# Minibinder design against carbon monoxide dehydrogenase subunit G

The target was carbon monoxide dehydrogenase subunit G from Chloroflexota.

Target sequence: MKVEGTFTIKADKDRVWALLQDPDVLAVCIPGCEKLEPTGDDTFAATLNVGVAGIKGRYQGTVAVADRDPPHGYRMIVEGSGGPGFVKGEGTFSLAEKKPGVTTIHAAGDAQAGGTLARVGQRLMLQAAKLLMKQFFTRLNKEATAR

Starting binder: SPIKDALKKQMKALKKKIKDLAPDDKEVKELFSDREEDYKEILKLEDEGKIKDAGEVLTAKIKVLGLIVTLKANQ

A model of the two together, with the target as the first chain:
């Protein structure tokens, strides 16, 4: 399952890069994230709590960052699991300064679900993935402009 | 089908919540449309007598729909 998007952040490229390296910023940007703890060099453990209408899910996962090319881009490797199954994926972020104070980020990811989540269907999973990506960068832009 | 009826009941409850959180969102309305393709796996499992597995797939589908509603409400 592949997801891709280009997003605009109202900050200089070096500032956007610095925000993306800050686990406290990442925790704010990830929807439902309660905890993002460093577990080693370039690795993190995440706890997520998401739900509506009395339907809640608690998920745990790992994030590994690789191939850093400051301040231009990097790769992420993610794994997550919860009650209905698991997700594994990887993604890339590429930063380009459009003009002073404006950075574009091209994000591309490929993720696969296993267990019961593999049976939910690609249409629903793709919609959820696109919304999660959009939320992340919307929140990142708010962080960039509020600080 | 009892499983199909359970799905419709859960989707009705989620539709009510979305009217409160993100009314008139066209993308969400389409996601809640009754499509045969969306529950073929559930019906297949039910036909095979795997009722517990069919229920687990239903629950997972509803959780993903709930996530989508939550994300739409936060826009």
């Amino acid at each position: 399952m592949k997801v891709e998007g280009t997003f605009t952040i109202k900050a200089d490229k070096d500032r956007v890069w610095a925000l993306l390296q800050d686990p406290d910023v990442l925790a704010v940007c990830i929807p439902g994230c309660e905890k993002l703890e460093p577990t080693g060099d370039d690795t993190f453990a995440a706890t997520l709590n998401v739900g509506v209408a009395g339907i809640k899910g608690r998920y745990q996962g790992t994030v590994a960052v690789a191939d850093r090319d400051p301040p231009h881009g990097y790769r992420m490797i993610v794994e997550g699991s919860g009650g209905p199954g698991f997700v594994k994926g990887e993604g890339t972020f590429s930063l380009a300064e459009k003009k002073p104070g404006v950075t574009t980020i091209h994000a591309a990811g490929d993720a696969q679900a296993g267990g019961t989540l593999a049976r939910v269907g690609q249409r629903l999973m793709l919609q959820a993935a696109k919304l999660l990506m959009k939320q992340f960068f919307t929140r990142l832009n708010k962080e960039a402009t509020a600080r | 089908s009892p499983i199909k009826d359970a799905l419709k009941k859960q989707m009705k409850a989620l539709k009510k919540k979305i009217k409160d959180l993100a009314p008139d969102d066209k993308e969400v309305k389409e996601l809640f449309s009754d499509r045969e393709e969306d529950y073929k796996e559930i019906l297949k499992l039910e036909d095979e007598g795997k009722i517990k597995d069919a229920g687990e797939v239903l629950t997972a589908k509803i959780k993903v729909l709930g996530l989508i509603v939550t994300l739409k409400a936060n826009q």

All structures and binding changes described here were computed predictions, not measurements.

## Q10V+L65W+V69R

With Q10V+L65W+V69R, predicted binding weakened. The binder's Leu65 had rested against target Leu124, while its Gln10 and Val69 only grazed the target. The design could not be placed reliably, so crowding by tryptophan is only one possible cause.

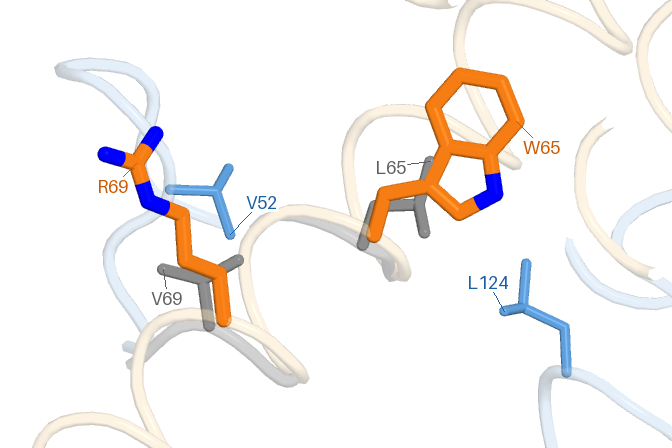
L65W+V69R near target Val52 and Leu124, with old side chains in gray, new ones in orange and target residues in blue. Each close-up shows one of several predicted models, with close polar atoms joined by dashes; a bond that most other predictions lack is treated as absent in the text.

## Q10H+T70N

With Q10H+T70N, the binder was predicted to bind about as tightly as before. Its Asn70 kept threonine's hydrogen bond to the backbone of target Gly51, suggesting that either small polar side chain could serve. Binder position 10 lost only a marginal contact. The starting design remained the incumbent.

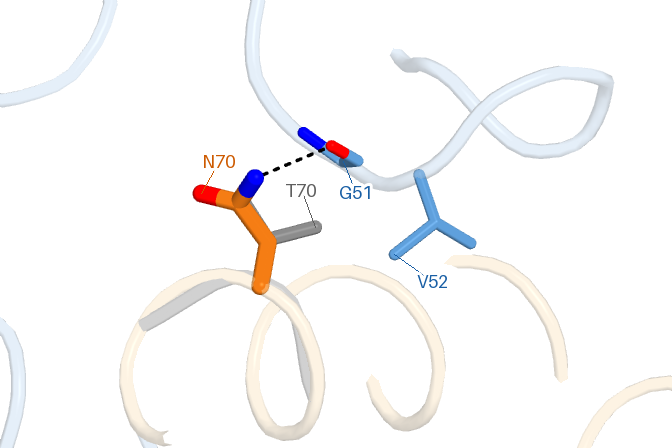
T70N beside target Gly51 and Val52.

## E56D+L71A

The computed effect of E56D+L71A was neutral for binding. Shortening binder Leu71 gave up packing with target Leu131 and Leu132 but retained Pro31, and its backbone hydrogen bond moved from target Gln135 to Arg139. New contacts, including a salt bridge from binder Glu27 to target Lys134, may have compensated.

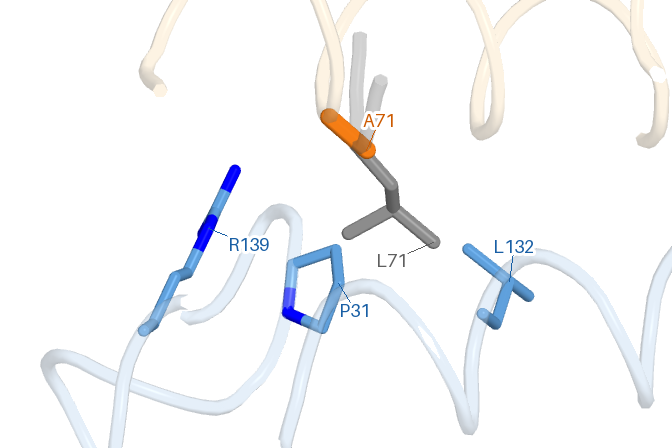
L71A near target Pro31, Leu132 and Arg139, with the old binder laid onto the new pose.

## I18V+V64I

After I18V+V64I, the modelled binder held on about as tightly as the incumbent. Its Ile64 kept valine's hydrophobic contacts with target Val120, Leu124 and Met125 and also reached Leu117, so there was apparently room for an extra methyl group. Binder position 18 stayed off the interface.

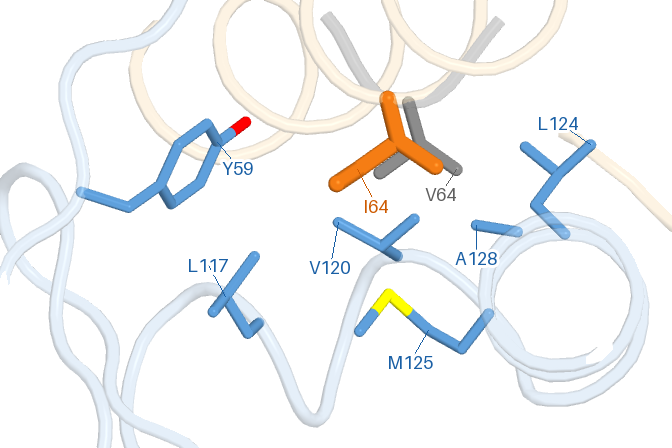
V64I among target Leu117, Val120, Leu124 and Met125.

## D53K+K61H

Applied to this binder, D53K+K61H was predicted to be neutral for binding. Binder His61 lay against target Val120 but lacked lysine's hydrogen bond to that backbone. Binder Lys53 met target Arg119, where added packing may have been offset by repulsion between positive charges.

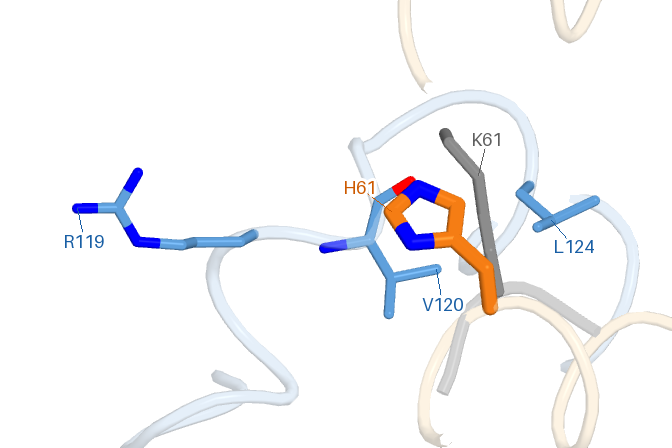
K61H beside target Arg119, Val120 and Leu124.

## E41R+I68P

Introduced into this binder, E41R+I68P was a large setback for predicted binding, and no dependable complex emerged. Binder Glu41 had formed a salt bridge with target Arg119, and binder Ile68 had fitted against target Ala128 and Leu131. Either the charge reversal or a proline disrupting the third helix could have been responsible.

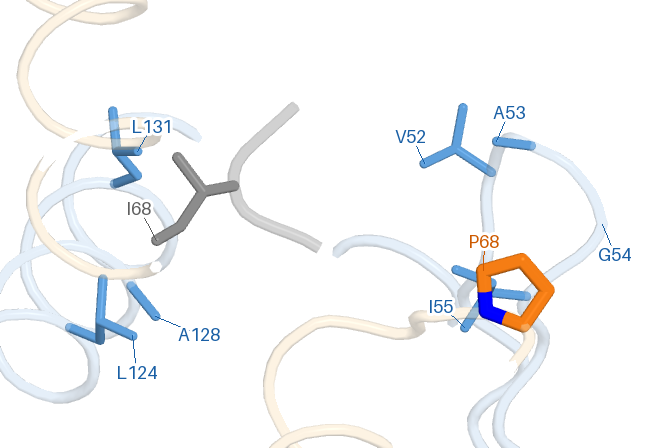
I68P laid onto the earlier pose, near target Leu124, Ala128 and Leu131.

## K17I+V64Y

With K17I+V64Y, predicted binding weakened sharply, leaving the pose uncertain. Binder Lys17 had only brushed target Ala53, whereas binder Val64 had nestled among target Val120, Leu124 and Met125. Tyrosine was plausibly too large for a site that had accepted isoleucine.

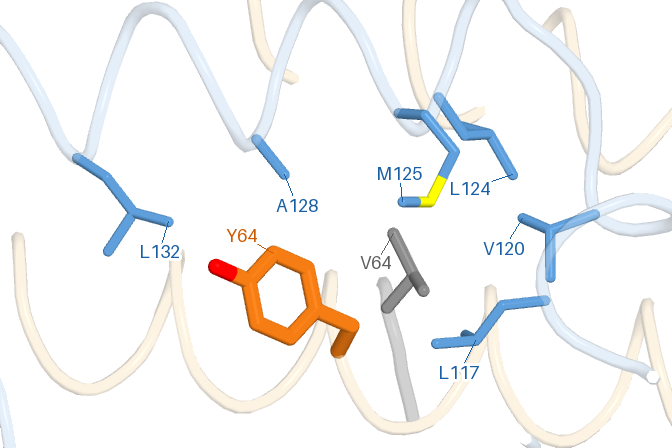
V64Y laid onto the earlier pose, among target Val120, Leu124 and Met125.

## A60H+I68W

With A60H+I68W, the binder was predicted to bind far less tightly and found no convincing pose. Its Ala60 had skimmed target Pro84, Thr116 and Val120, and its Ile68 had faced target Ala128 and Leu131. A bulky ring at either position may have held the helices apart.

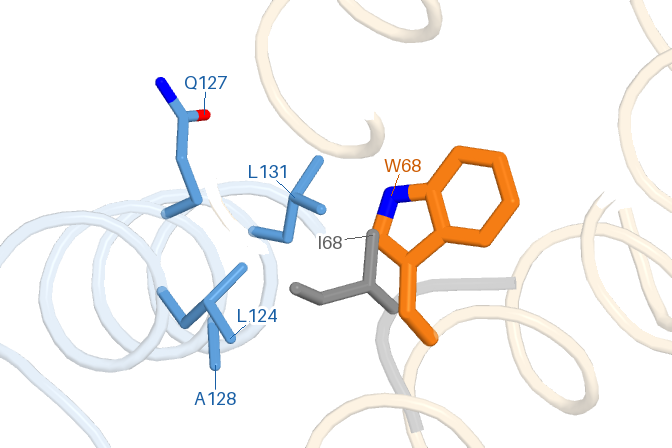
I68W laid onto the earlier pose, beside target Gln127, Ala128 and Leu131.

## R35W+A60I+V64A

The computed effect of R35W+A60I+V64A was strongly unfavorable for binding. The binder lost Arg35, which had been close to the like-charged target Arg123, but also grew at position 60 and shrank at 64. A poorer fit along its third helix is plausible, though there was no trustworthy pose to check.

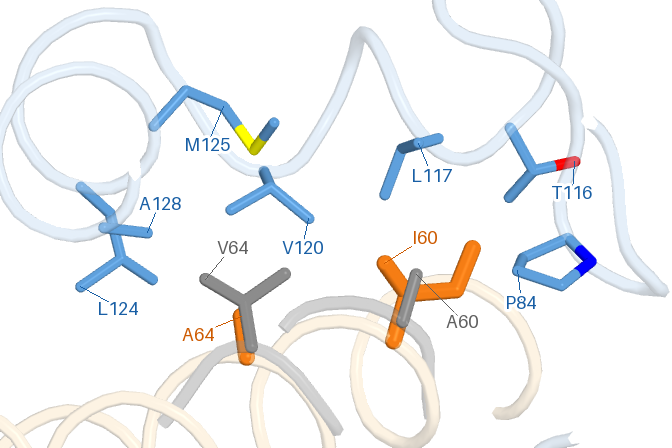
A60I+V64A near target Pro84, Val120, Leu124 and Met125.

## E41G+Q75E

After E41G+Q75E, the binder was expected to hold on about as tightly as the incumbent. Its Gly41 could not form the salt bridge to target Arg119, while its terminal Glu75 made a new one with target Lys134. The loss and gain may have cancelled.

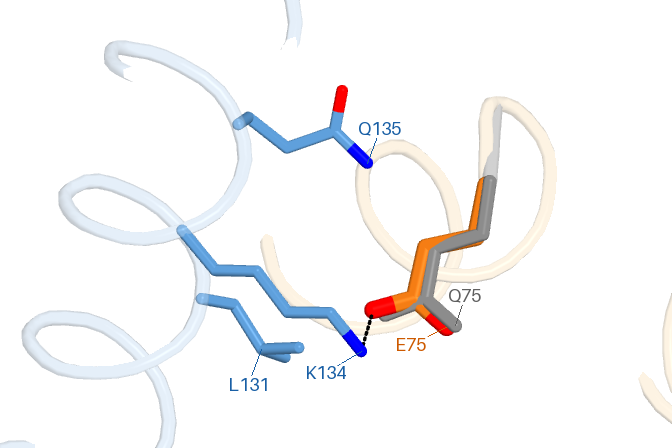
Q75E near target Leu131, Lys134 and Gln135.

## L45P+I68P

Applied to this binder, L45P+I68P was predicted to be highly detrimental to binding, with no reliable placement. The binder's Leu45 sat in a loop and scarcely reached target Arg119. Its Pro68 was the likelier cause, since proline removes isoleucine's packing surface and cannot donate a helical hydrogen bond.

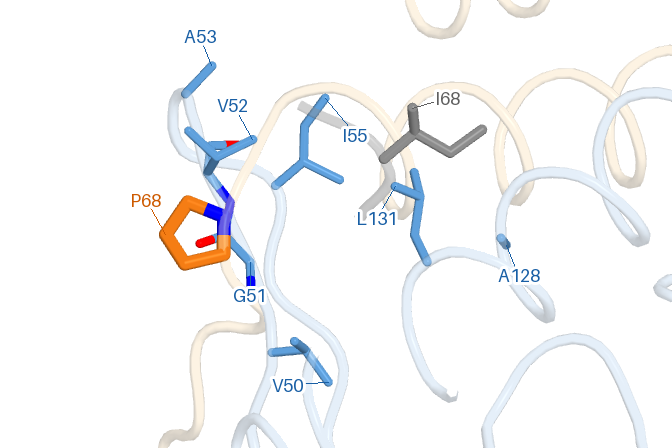
I68P laid onto the earlier pose, near target Val52, Ala128 and Leu131.

## I68D+V69I

Introduced into this binder, I68D+V69I was a major setback for predicted binding, and the complex was again uncertain. Binder Val69 had been peripheral, but aspartate at 68 would put a charge against target Ala128 and Leu131, probably at a high cost in lost hydration. The starting design was still the incumbent.

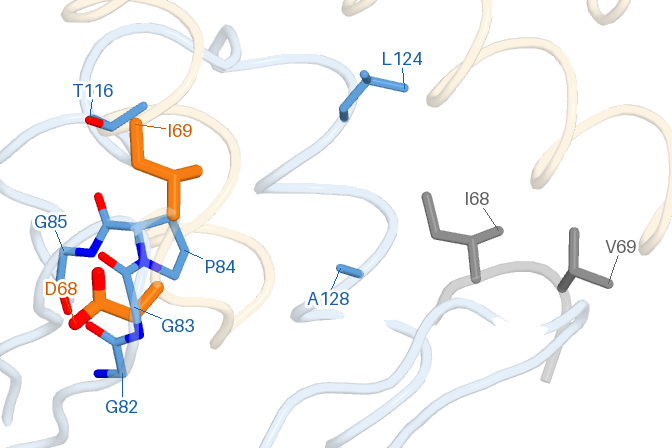
I68D+V69I laid onto the earlier pose, with target Pro84, Thr116, Leu124 and Ala128.

## R35F+G49K

With R35F+G49K, predicted binding improved greatly. Binder Arg35 had sat near target Arg123, whereas its replacement, Phe35, packed against target Leu124. Exchanging repulsion for hydrophobic contact probably helped, although the mutations were not separated. Binder Lys49 made no lasting contact, and binder Asp53 gained a salt bridge to target Arg119. This design became the incumbent.

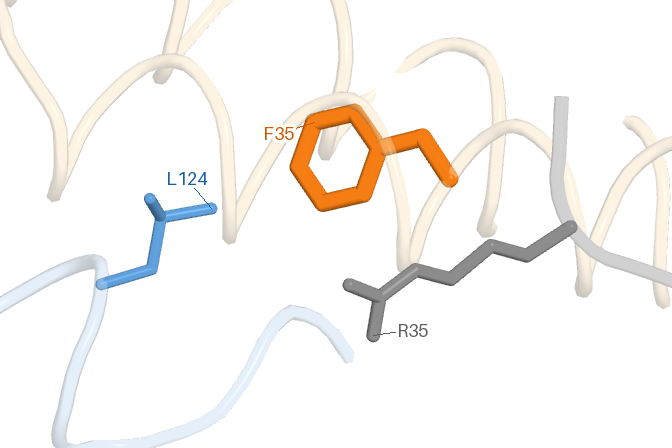
R35F beside target Leu124, with the old binder laid onto the new pose.

## D34E+K63F

With D34E+K63F, the binder was predicted to bind more tightly. Its Lys63 had touched target Val52 and Ile55, and phenylalanine extended that contact to target Val50 and Gly57. An uncharged side chain plausibly suited this nonpolar loop better. Binder position 34 had no consistent contact before or after. Both mutations were carried forward.

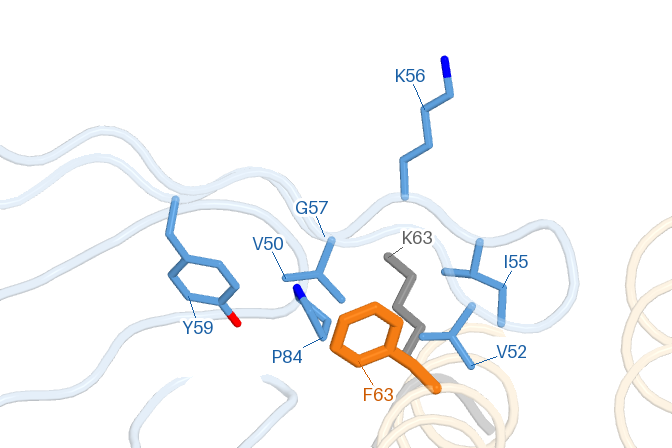
K63F against target Val50, Val52, Ile55 and Gly57.

## L31F+F63M+K72V

The computed effect of L31F+F63M+K72V was favorable for binding. Binder Phe31 packed against target Arg123 and Leu124, where leucine had hardly reached. Binder Met63 kept target Ile55 and traded the other loop contacts for Pro84, while binder Val72 lost lysine's hydrogen bond to target Gln127. Better coverage of target Leu124 may have outweighed the losses, and all three mutations entered the incumbent.

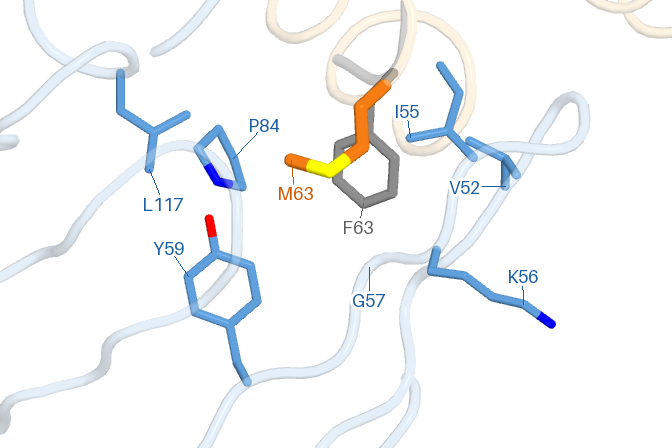
F63M near target Val52, Ile55 and Pro84.

## F35L+V64T+N74S

After F35L+V64T+N74S, the modelled binder held on more loosely than the incumbent. Its Leu35 no longer engaged target Leu124, and its Thr64 brought a hydroxyl into a hydrophobic site while losing target Met125. A new hydrogen bond from binder Ser74 to target Gln135 apparently did not compensate.

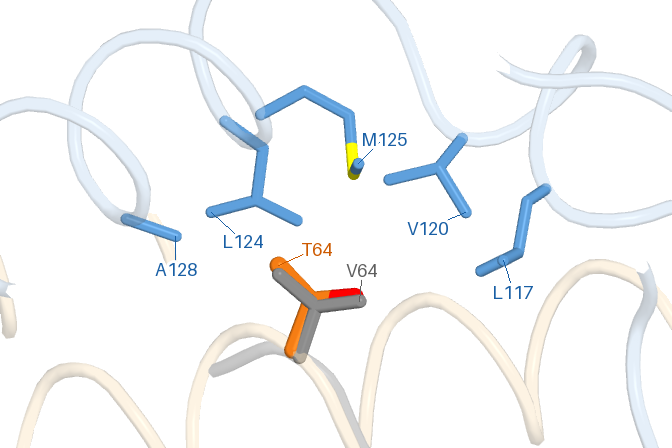
V64T among target Val120, Leu124 and Met125.

## K61M+L67A

Applied to this binder, K61M+L67A was predicted to be detrimental to binding. Binder Met61 preserved lysine's packing with target Val120 and Leu124. Binder Ala67, however, gave up leucine's close fit with target Val50 and Leu132, making that truncation the more likely cause.

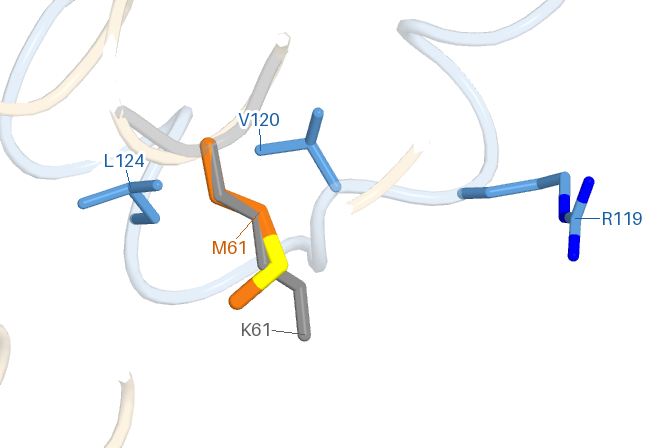
K61M beside target Arg119, Val120 and Leu124.

## V57L+K61I

Introduced into this binder, V57L+K61I was a setback for predicted binding. Binder Leu57 added contacts with target Thr116 and Val120, but binder positions 35, 61 and 65 all stopped packing against target Leu124. That loss appears to have mattered more, and the incumbent stayed.

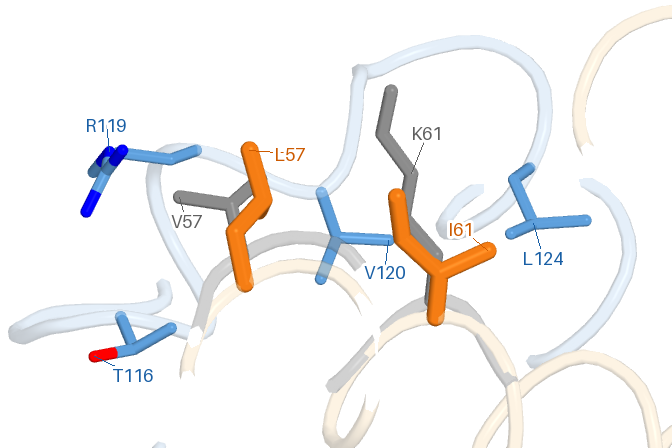
V57L+K61I near target Thr116, Arg119, Val120 and Leu124.

## The resulting design and the target's preferences

The best design came from the L31F+F63M+K72V step. Relative to the start it carried L31F+D34E+R35F+G49K+K63M+K72V, with far better predicted binding and a confidently modelled interface.

Final binder: SPIKDALKKQMKALKKKIKDLAPDDKEVKEFFSEFEEDYKEILKLEDEKKIKDAGEVLTAKIMVLGLIVTLVANQ

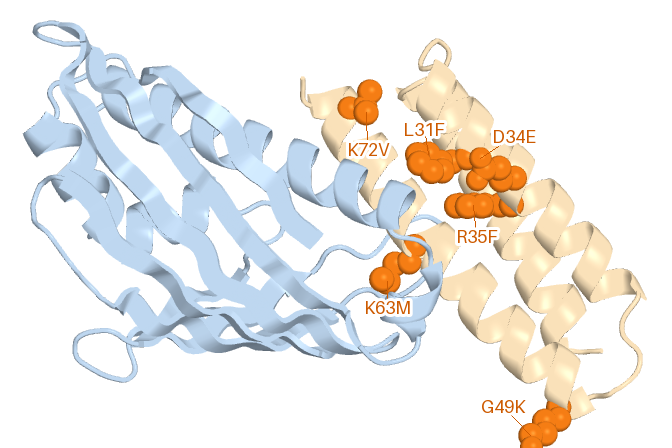
The final complex, with the target in pale blue, the binder in pale orange and side chains that differ from the start as orange spheres.

The predictions favor hydrophobic coverage of the target helix around Leu124. On the binder, that means phenylalanine at 31 and 35, valine or isoleucine at 64, leucine at 65 and 67, and isoleucine at 68, supported by Lys61. They also favor a nonpolar side chain, methionine or phenylalanine, at binder position 63, facing target Ile55.

Around this core, acidic side chains suit the target's arginines: in the final model, binder Glu34 paired with target Arg123 and binder Asp53 with target Arg119. Binder positions 70, 71 and 75 tolerated the changes tried.

Because mutations always came in groups, these individual preferences remain inferences. With that limit, the predictions argue against proline, charge or a large ring at binder position 68, and against tyrosine, alanine or threonine at 64. They also disfavor shortening binder Leu67 or giving up packing around target Leu124 for contacts nearby.